Redesigning an antibody against the epsilon subunit of ATP synthase

The target was the epsilon subunit of ATP synthase from Pseudomonadota, a small component of the enzyme's F1 portion.

Target sequence: MKFTLLTPAQQLAETEATYVTVAGEAGDFGVLPGHMPLVSTLRPGGTVSVTDKDGKTETFTVSAGVAEVSPTSVVILAETATRA

Starting antibody Fv: VH: EVQLVESGGGLVQPGGSLRLSCAASGFTSKIAIYHWVRQAPGKGLEWVAYIIDYLGTTDYADSVKGRFTISADTSKNTAYLQMNSLRAEDTAVYYCARKTLSESIGRILLLQYWGQGTLVTVSS VL: DIQMTQSPSSLSASVGDRVTITCRASQDISNYLAWYQQKPGKAPKLLIYSASSLQSGVPSRFSGSGSGTDFTLTISSLQPEDFATYYCQQALEVPLTFGQGTKVEIK

The two are predicted to dock like this:
């Protein structure tokens, strides 16, 4: 599945992911390919992690924003984000 | 002070078109979810559409799918509702509402801030 | 679609009365329920979100309760400025749906 991390100013990441974790408003949740469509607000100061096809994991700290999930993609839009 | 100001309402014949605007000001966060909600004279509230600003993700009520298009211009902090093939039953006050993500409260479907509304009348 | 049913459709009460408005969802919506106040000729105003959380600037005489399918808005001591129509709204899924409204009249 395609993972994209955006802020209003720039795109910070784009990769083919096998697993994504998201700090959602109701708690952390995991996303695998084929996940049902979902839009969730982000928990400010929480983490988003992405595991790529090689098993390597990247982690980001995000501010307020949204996560948009589809069966084939995860898009994170945050006001600000930093690599961990 | 945050503000939403709708414009573009008026009288139009059935089958006609109108474009509504919702100008946002005073919000510190850039990311927003804009909604349109309408109220027919003497009736309750009906949700019409939303857009997630910057992403362009949209959804619509079944009653307007294929006829209405919601959009946003992030550089102008403005959302739009393009209304085509208008019908008498589309006559309503149209409100713009916004969910602001700087406050991590509620779901994306929370109508936090409302504009004053703009009247659309569809009549021969 | 999730249907929202409010009760009563209207009521009359005196200043100082305790007023209770109920809202029922056609399916479990957890706590994703909002309450709005609308005065004649004005836009709706958010009062309560997440079933029981009071929006900033809303007087403490307003409170919300419930989860799942049954929800309540309470005005502990009705004031003259509370003359309005009140709407519940489920915030779980699209299409967003509202109750049909409850008109509160000051007797």
């Amino acid at each position: 599945m395609k993972f994209t991390l955006l802020t209003p100013a720039q795109q910070l990441a784009e990769t083919e992911a096998t697993y994504v974790t998201v700090a959602g408003e109701a708690g952390d949740f995991g996303v695998l390919p084929g996940h049902m469509p979902l839009v969730s607000t982000l928990r400010p100061g929480g983490t988003v992690s992405v595991t790529d096809k090689d098993g390597k994991t990247e982690t980001f700290t995000v501010s307020a924003g949204v996560a948009e999930v589809s069966p084939t993609s995860v898009v994170i839009l945050a006001e600000t984000a930093t690599r961990a | 002070e945050v503000q939403l100001v709708e414009s573009g309402g008026g009288l139009v014949q059935p089958g006609g078109s109108l474009r509504l605007s919702c100008a946002a000001s005073g919000f510190t966060s850039k990311i927003a979810i804009y909604h349109w909600v309408r109220q027919a004279p003497g009736k309750g509230l009906e949700w019409v559409a939303y857009i997630i600003d910057y992403l362009g993700t949209t959804d619509y009520a079944d009653s307007v799918k294929g006829r209405f298009t919601i959009s946003a211009d992030t550089s102008k902090n403005t959302a739009y509702l393009q209304m085509n093939s208008l019908r008498a039953e589309d006559t309503a006050v149209y409100y713009c509402a916004r969910k602001t993500l700087s406050e991590s409260i509620g779901r994306i479907l929370l109508l936090q801030y409302w504009g004053q509304g703009t009247l659309v009348t569809v009549s021969s | 679609d999730i249907q929202m049913t409010q009760s009563p459709s209207s009521l009359s009460a005196s200043v100082g009365d305790r007023v209770t408005i109920t809202c029922r969802a056609s399916q479990d919506i957890s706590n994703y329920l909002a309450w709005y106040q609308q005065k004649p000729g004005k836009a709706p105003k958010l009062l309560i979100y997440s079933a029981s959380s009071l929006q900033s600037g809303v007087p403490s005489r307003f409170s919300g309760s419930g989860s799942g399918t049954d929800f309540t808005l309470t005005i502990s001591s009705l004031q003259p400025e509370d003359f309005a129509t009140y709407y519940c709204q489920q915030a779980l899924e699209v299409p967003l749906t509202f109750g049909q409204g409850t008109k509160v009249e000051i007797k």

The site lay across several strands, with hydrophobic V39, V66 and L77 alongside the small A64 and G65. Loops contributed P8 and P44, while E25, E68 and E79 supplied negative charge. Antibody residues carry a VH or VL label here, and the rest belong to the target. Numbering runs sequentially along each chain, with no antibody scheme applied.

All structures were computed, and every binding outcome is a prediction from a modeled interface, not a measurement.

The starting design relied on its heavy chain. CDR-H1 lay by P8 and E79, CDR-H2 by E68 and L77, and CDR-H3 reached E25, V39, P44 and V66. A script chose the swaps, and each mutant was compared with its parent, the best design up to that point.

The model suggested that VH L101->W, in CDR-H3, left affinity far lower than before. Leucine had rested against target G65 and V66, but with tryptophan the antibody could not be placed reliably. Glycine leaves its backbone open to close packing, and the broad, rigid indole may have been too much for that space.

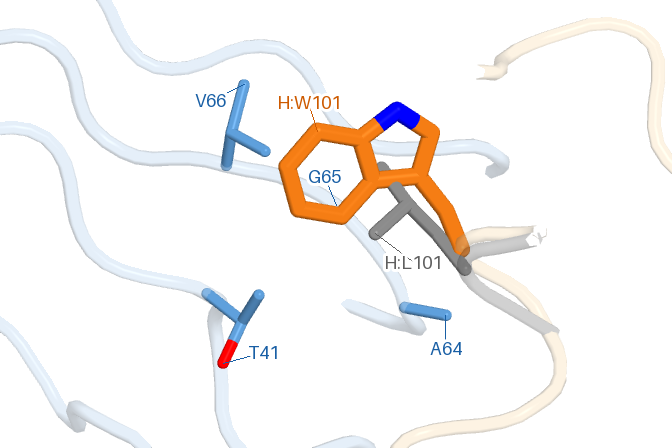
VH L101->W is overlaid on the parent's pose, with the old side chain in gray, the new one in orange, and target T41, A64, G65 and V66 in blue. These views use one predicted model apiece and draw its polar contacts as dashes; the text goes by what most predictions agree on, which may be fewer bonds.

Engineered into the parent, VH D53->N, S104->F and I108->V tightened predicted binding. In CDR-H3, serine had met only target P44, whereas phenylalanine spread across E25, T41, L42, R43 and P44. Valine kept isoleucine's contact with V39 and added S40 and T41. In CDR-H2, asparagine lost aspartate's faint touch on L77. The ring's wider coverage was a plausible source of the gain, though the swaps were not separated. This mutant became the parent.

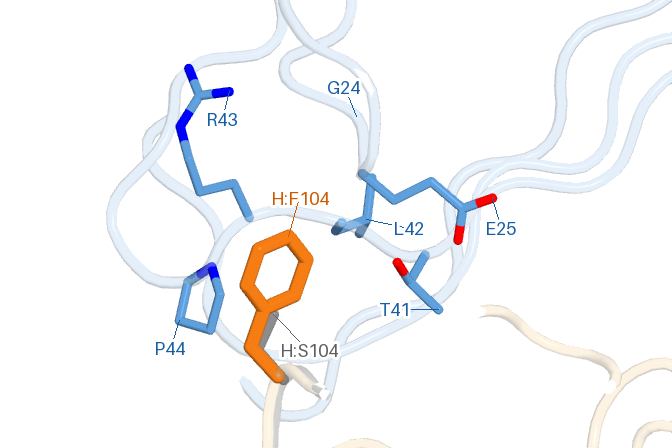
VH S104->F is shown with target G24, E25 and T41 through P44.

VH K30->Y, Y54->M and L55->Y, when placed in the parent, shifted predicted binding sharply for the worse. The CDR-H1 lysine had leaned on target P8 and made a backbone hydrogen bond to E79, while the CDR-H2 pair had covered P8, E68 and L77. With both loops altered, no dependable binding arrangement emerged.

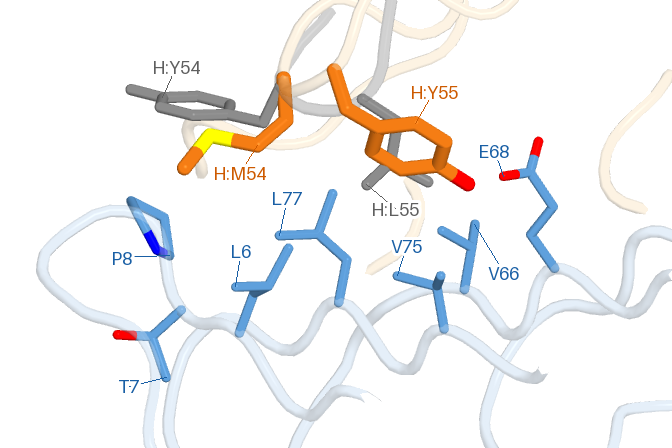
VH L55->Y and Y54->M are overlaid on the parent's pose near target P8, E68, V75 and L77.

With VH L101->F, the antibody was predicted to bind more readily. Phenylalanine retained leucine's contacts with target G65 and V66 and extended to T41 and A64. A single flat, nonpolar ring apparently fitted over these small residues where tryptophan's double ring had not. The swap was carried forward.

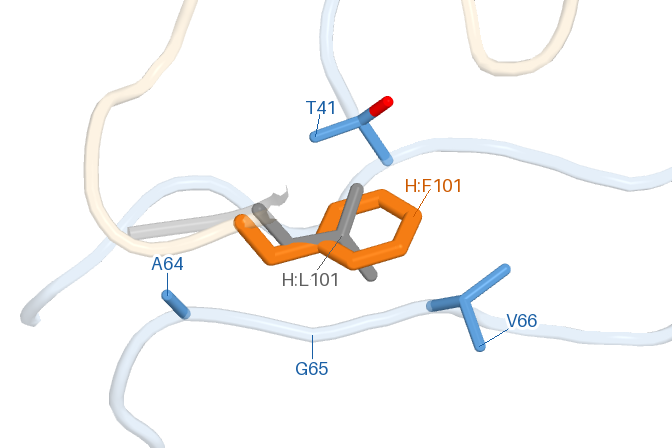
VH L101->F is shown with target T41, A64, G65 and V66.

When VH F101->L and L109->Y were applied, predicted binding went down. Leucine gave up target T41 and A64, and the new CDR-H3 tyrosine only grazed V39 from a position that had lacked steady contact. VH F104 also lost T41, and VH V108 lost S40. New hydrogen bonds from VH R107 and VH V108 to target E25 seemingly did not make up for the lost packing.

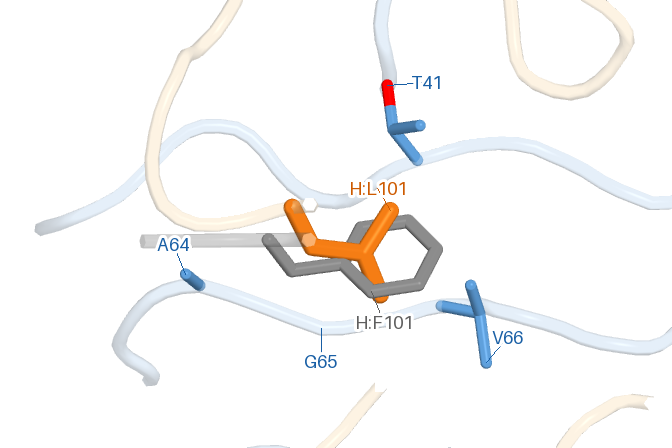
VH F101->L appears beside target T41, A64, G65 and V66.

Summed up briefly, the prediction for VH K30->R and I31->L was much worse. Both original CDR-H1 residues had touched target P8 and made backbone hydrogen bonds to E79, and isoleucine had also nestled against L77, A78 and E79. The mutant had no trustworthy placement. Since charge and hydrophobicity were conserved, side-chain shape probably mattered at one or both positions.

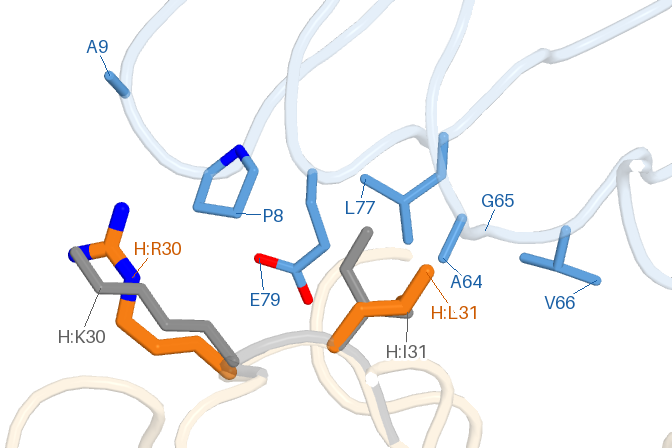
VH I31->L and K30->R are overlaid on the parent's pose near target P8, L77 and E79.

The model suggested that VH S29->N, I52->Y and V108->K left affinity far lower. Serine had lain against target E79, isoleucine had skimmed V39, V66, E68 and L77, and valine had covered V39 through T41. No convincing complex formed. Burying a lysine's charge or crowding in a tyrosine could each have been costly.

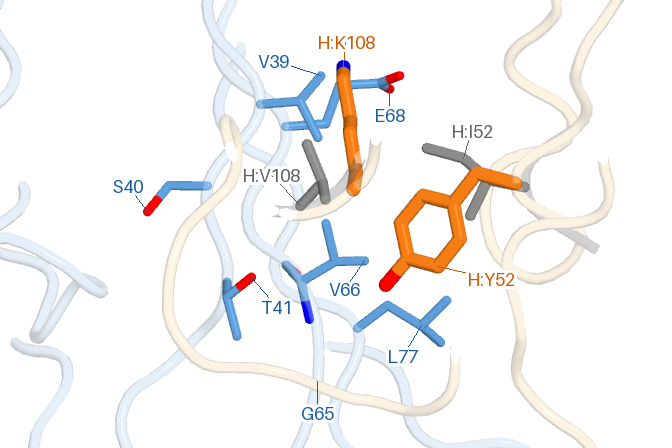
VH V108->K and I52->Y are overlaid on the parent's pose near target V39, T41, V66 and E68.

Built into the parent, VH F101->L with VL A91->D and VL V94->T tightened predicted binding. Leucine lost target A64 but this time held T41 as well as G65 and V66. VH R107 gained a hydrogen bond to the backbone of V39, and VH V108 gained a backbone hydrogen bond to E25. Neither CDR-L3 position made steady target contact before or after, so any effect from them was presumably indirect, perhaps through the seating of CDR-H3. All three swaps were kept.

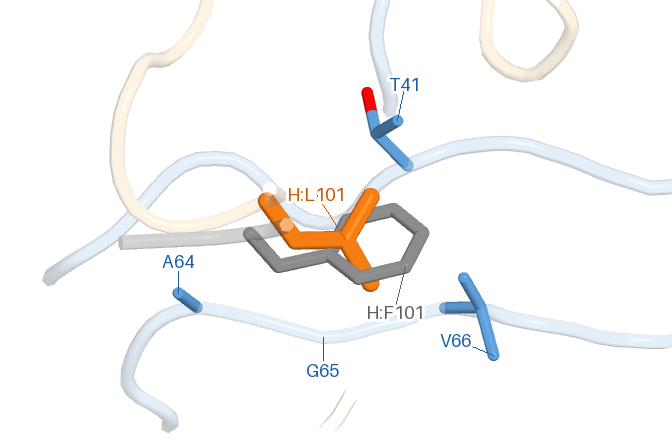
VH F101->L is drawn with target T41, A64, G65 and V66.

VH Y54->N and VL Y32->G, placed in this parent, shifted predicted binding very unfavorably. The VH tyrosine had lain against target P8 and L77, while the VL tyrosine, in CDR-L1, had only brushed A26. Without them the model could not settle on a placement. Aromatic rings pack well against proline and leucine, so losing the VH ring was a reasonable suspect, though unproven.

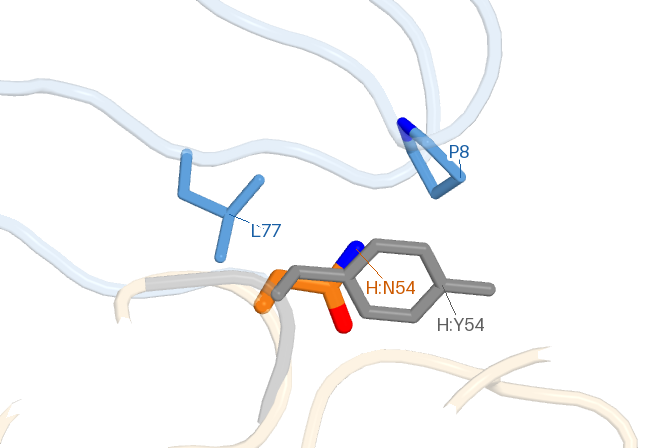
VH Y54->N is overlaid on the parent's pose beside target P8 and L77.

Carrying VH Y54->H, T57->I and R107->K, the antibody was expected to bind far less readily. The parent had tyrosine against target P8 and L77, threonine hydrogen bonded to E68, and arginine both salt bridged to E25 and bonded to the V39 backbone. The mutant sat differently, with histidine grazing V39 and V66, isoleucine on E79, and lysine lacking a steady partner. Isoleucine has no hydroxyl and lysine lacks arginine's forked head, so the original polar links may have been hard to maintain.

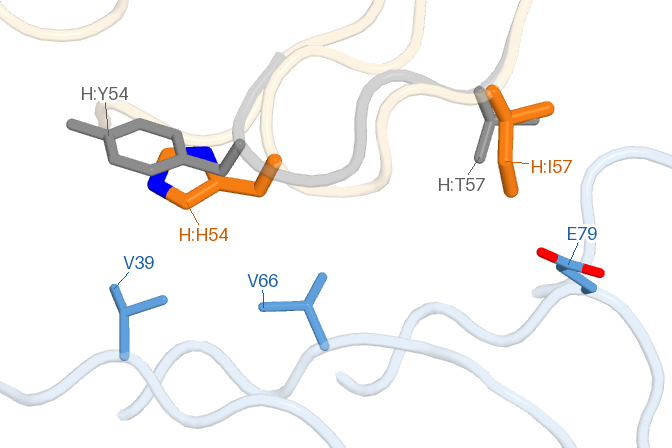
VH Y54->H and T57->I are shown near target V39, V66 and E79, with the parent overlaid on the mutant's pose.

When VH F104->L was applied alone, predicted binding fell steeply. In the parent, the ring had spanned target G24, E25 and T41 through P44. Leucine ended up against T4 instead, VH L101 lost T41, and VH R107 lost its links to E25 and V39. Hydrophobicity was evidently not enough, and the broad aromatic face probably helped anchor the whole loop.

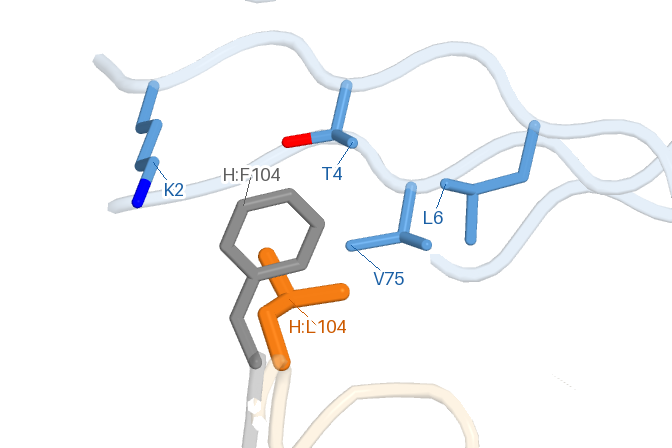
VH F104->L is shown near target K2, T4, L6 and V75, with the parent overlaid on the mutant's pose.

The short verdict on VH L101->Y was a far worse prediction. The antibody changed position, and tyrosine met target L6 and V75 in place of leucine's T41, G65 and V66. Phenylalanine had been accommodated in an earlier parent, so the extra length and polarity of the hydroxyl were the likelier problem than the ring itself.

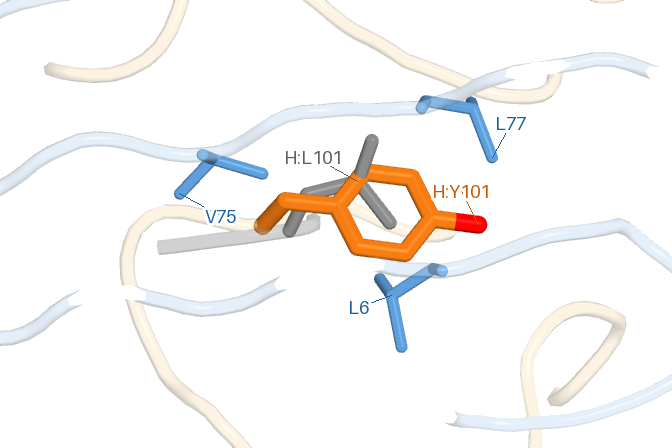
VH L101->Y is shown near target L6, V75 and L77, with the parent overlaid on the mutant's pose.

The model suggested that VH S29->G and S102->R left affinity much lower. The first serine had rested on target E79, and the second, in CDR-H3, had just reached A64. In a rearranged complex, glycine brushed E68, and arginine made only glancing contact with E68, S70, S73 and V75. A more flexible CDR-H1 or a bulkier CDR-H3 might have upset the fit.

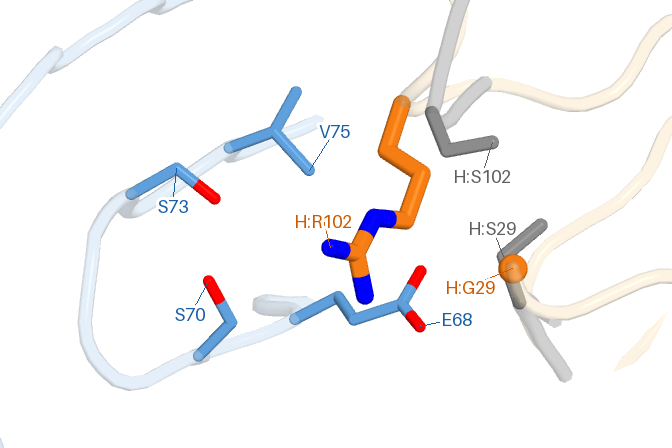
VH S102->R and S29->G are shown near target E68, S70, S73 and V75, with the parent overlaid on the mutant's pose.

Engineered in by itself, VH S102->Q loosened predicted binding. Serine's light touch on target A64 disappeared, glutamine found no lasting partner, and the antibody again moved. Together with the arginine mutant, this suggested that a small side chain suited the position.

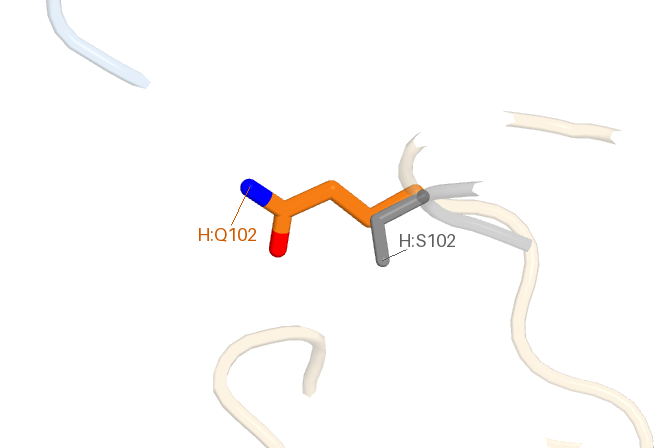
VH S102->Q is shown with the parent overlaid on the mutant's pose and no target residue near enough to draw.

VH S29->D, K30->H and N53->Y, placed in the parent, shifted predicted binding strongly downward. Aspartate only skimmed target E79, where serine had sat snugly. Histidine kept the backbone hydrogen bond to E79 and added packing and hydrogen bonding there, but lost lysine's contact with P8. Tyrosine lost the slight touch that asparagine made on L77 in this parent. Uncovering P8 may have mattered, although the contacts did not single out a cause.

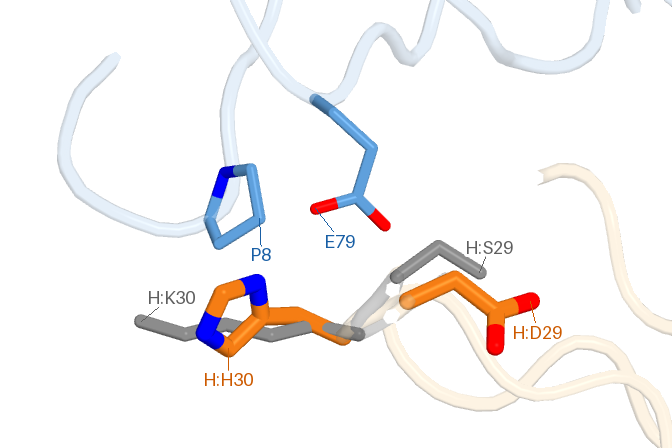
VH K30->H and S29->D are shown with target P8 and E79.

With VH S29->D and L109->Y, the antibody was predicted to bind more readily. Serine's packing on target E79 gave way to a negative charge near that glutamate, normally a repulsive pairing. Tyrosine lightly touched V39, where leucine had made no steady contact. These contacts did not explain the gain. Both swaps had appeared in losing mutants, a reminder that a group's result need not apply to each member. This mutant became the parent.

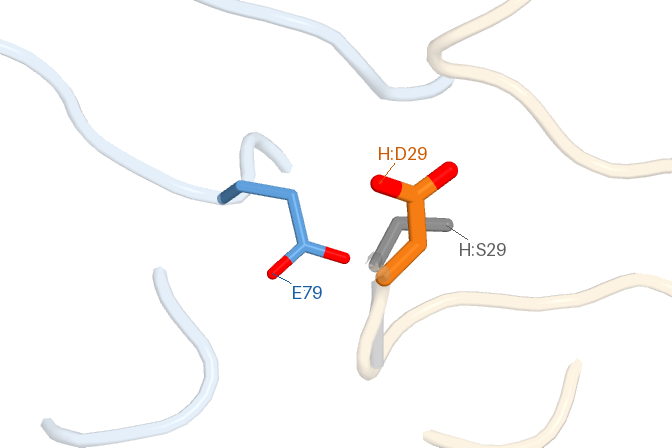
VH S29->D is shown beside target E79.

When VH I31->T, I52->L and Y109->M were applied, predicted binding dropped sharply, and no reliable complex was found. VH I31 had fitted against target P8 and L77 through E79, whereas the other two residues had only skirted the strands. A smaller, polar threonine could have weakened that hydrophobic contact, but its effect was not isolated.

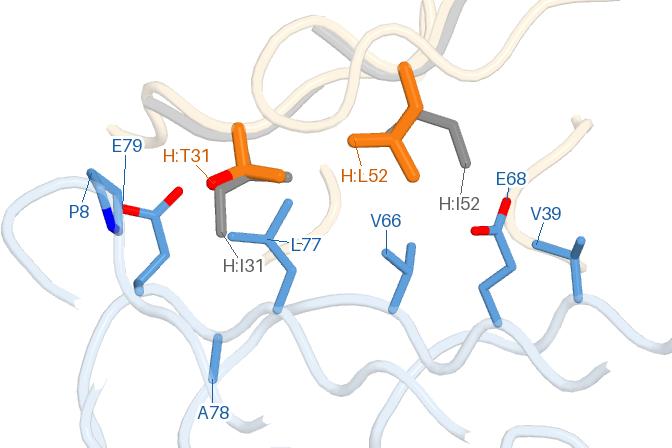
VH I31->T and I52->L are overlaid on the parent's pose near target P8, V66, L77 and E79.

For VH I52->T, Y54->D and L55->Q, the prediction was, in short, much worse. Isoleucine had lightly met the strands, tyrosine had covered target P8 and L77, and leucine had covered E68, V75 and L77. The mutant could not be positioned with any certainty. Making CDR-H2 this polar probably stripped the cover from a hydrophobic patch while adding negative charge to an already acidic site.

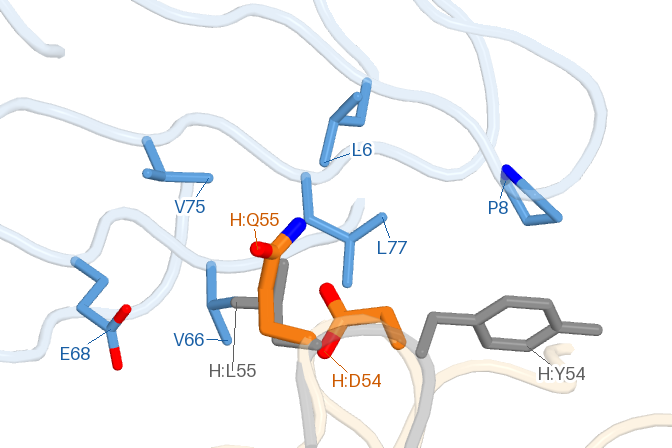
VH L55->Q and Y54->D are overlaid on the parent's pose near target P8, E68, V75 and L77.

The best design overall was the mutant that added VH S29->D and L109->Y. It also inherited VH D53->N, S104->F and I108->V, plus VL A91->D and V94->T, with VH L101 back at its starting identity. Its predicted binding was far better than the starting design's, and its interface was modeled with confidence.

Final antibody Fv: VH: EVQLVESGGGLVQPGGSLRLSCAASGFTDKIAIYHWVRQAPGKGLEWVAYIINYLGTTDYADSVKGRFTISADTSKNTAYLQMNSLRAEDTAVYYCARKTLSEFIGRVYLLQYWGQGTLVTVSS VL: DIQMTQSPSSLSASVGDRVTITCRASQDISNYLAWYQQKPGKAPKLLIYSASSLQSGVPSRFSGSGSGTDFTLTISSLQPEDFATYYCQQDLETPLTFGQGTKVEIK

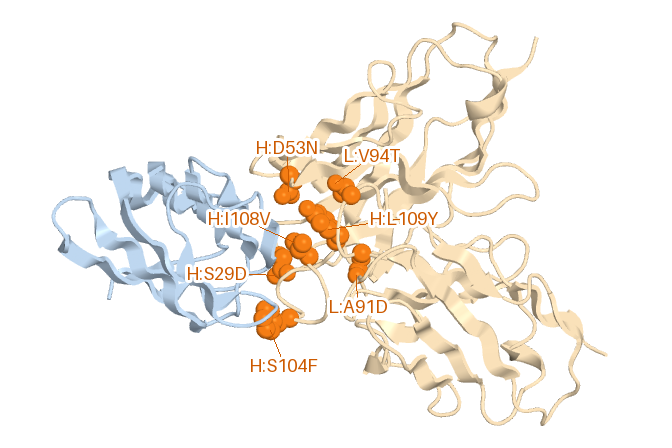
The final complex is shown with the target in pale blue, the antibody in pale orange, and side chains that differ from the start as orange spheres.

Against this target, the predictions favored closely fitted hydrophobic side chains supported by polar links to the glutamates. In CDR-H3, that meant an aromatic VH F104 across the loops bearing E25 and P44, a compact nonpolar VH V108 on V39 through T41, and leucine or phenylalanine at VH 101 over G65 and V66. Around target P8 and L77, they favored keeping VH K30, the branched VH I31, the aromatic VH Y54 and the nonpolar VH L55. The hydroxyl of VH T57 paired with E68, and the positive charge of VH R107 with E25. The evidence was most direct at VH 101, 102 and 104, since the other positions changed only in groups.

The predictions argued against tryptophan or tyrosine at VH 101, long side chains at VH 102, and trading the ring at VH 104 for leucine. They also disfavored every combination that disturbed the packing on target P8 and L77, even when the swaps looked conservative.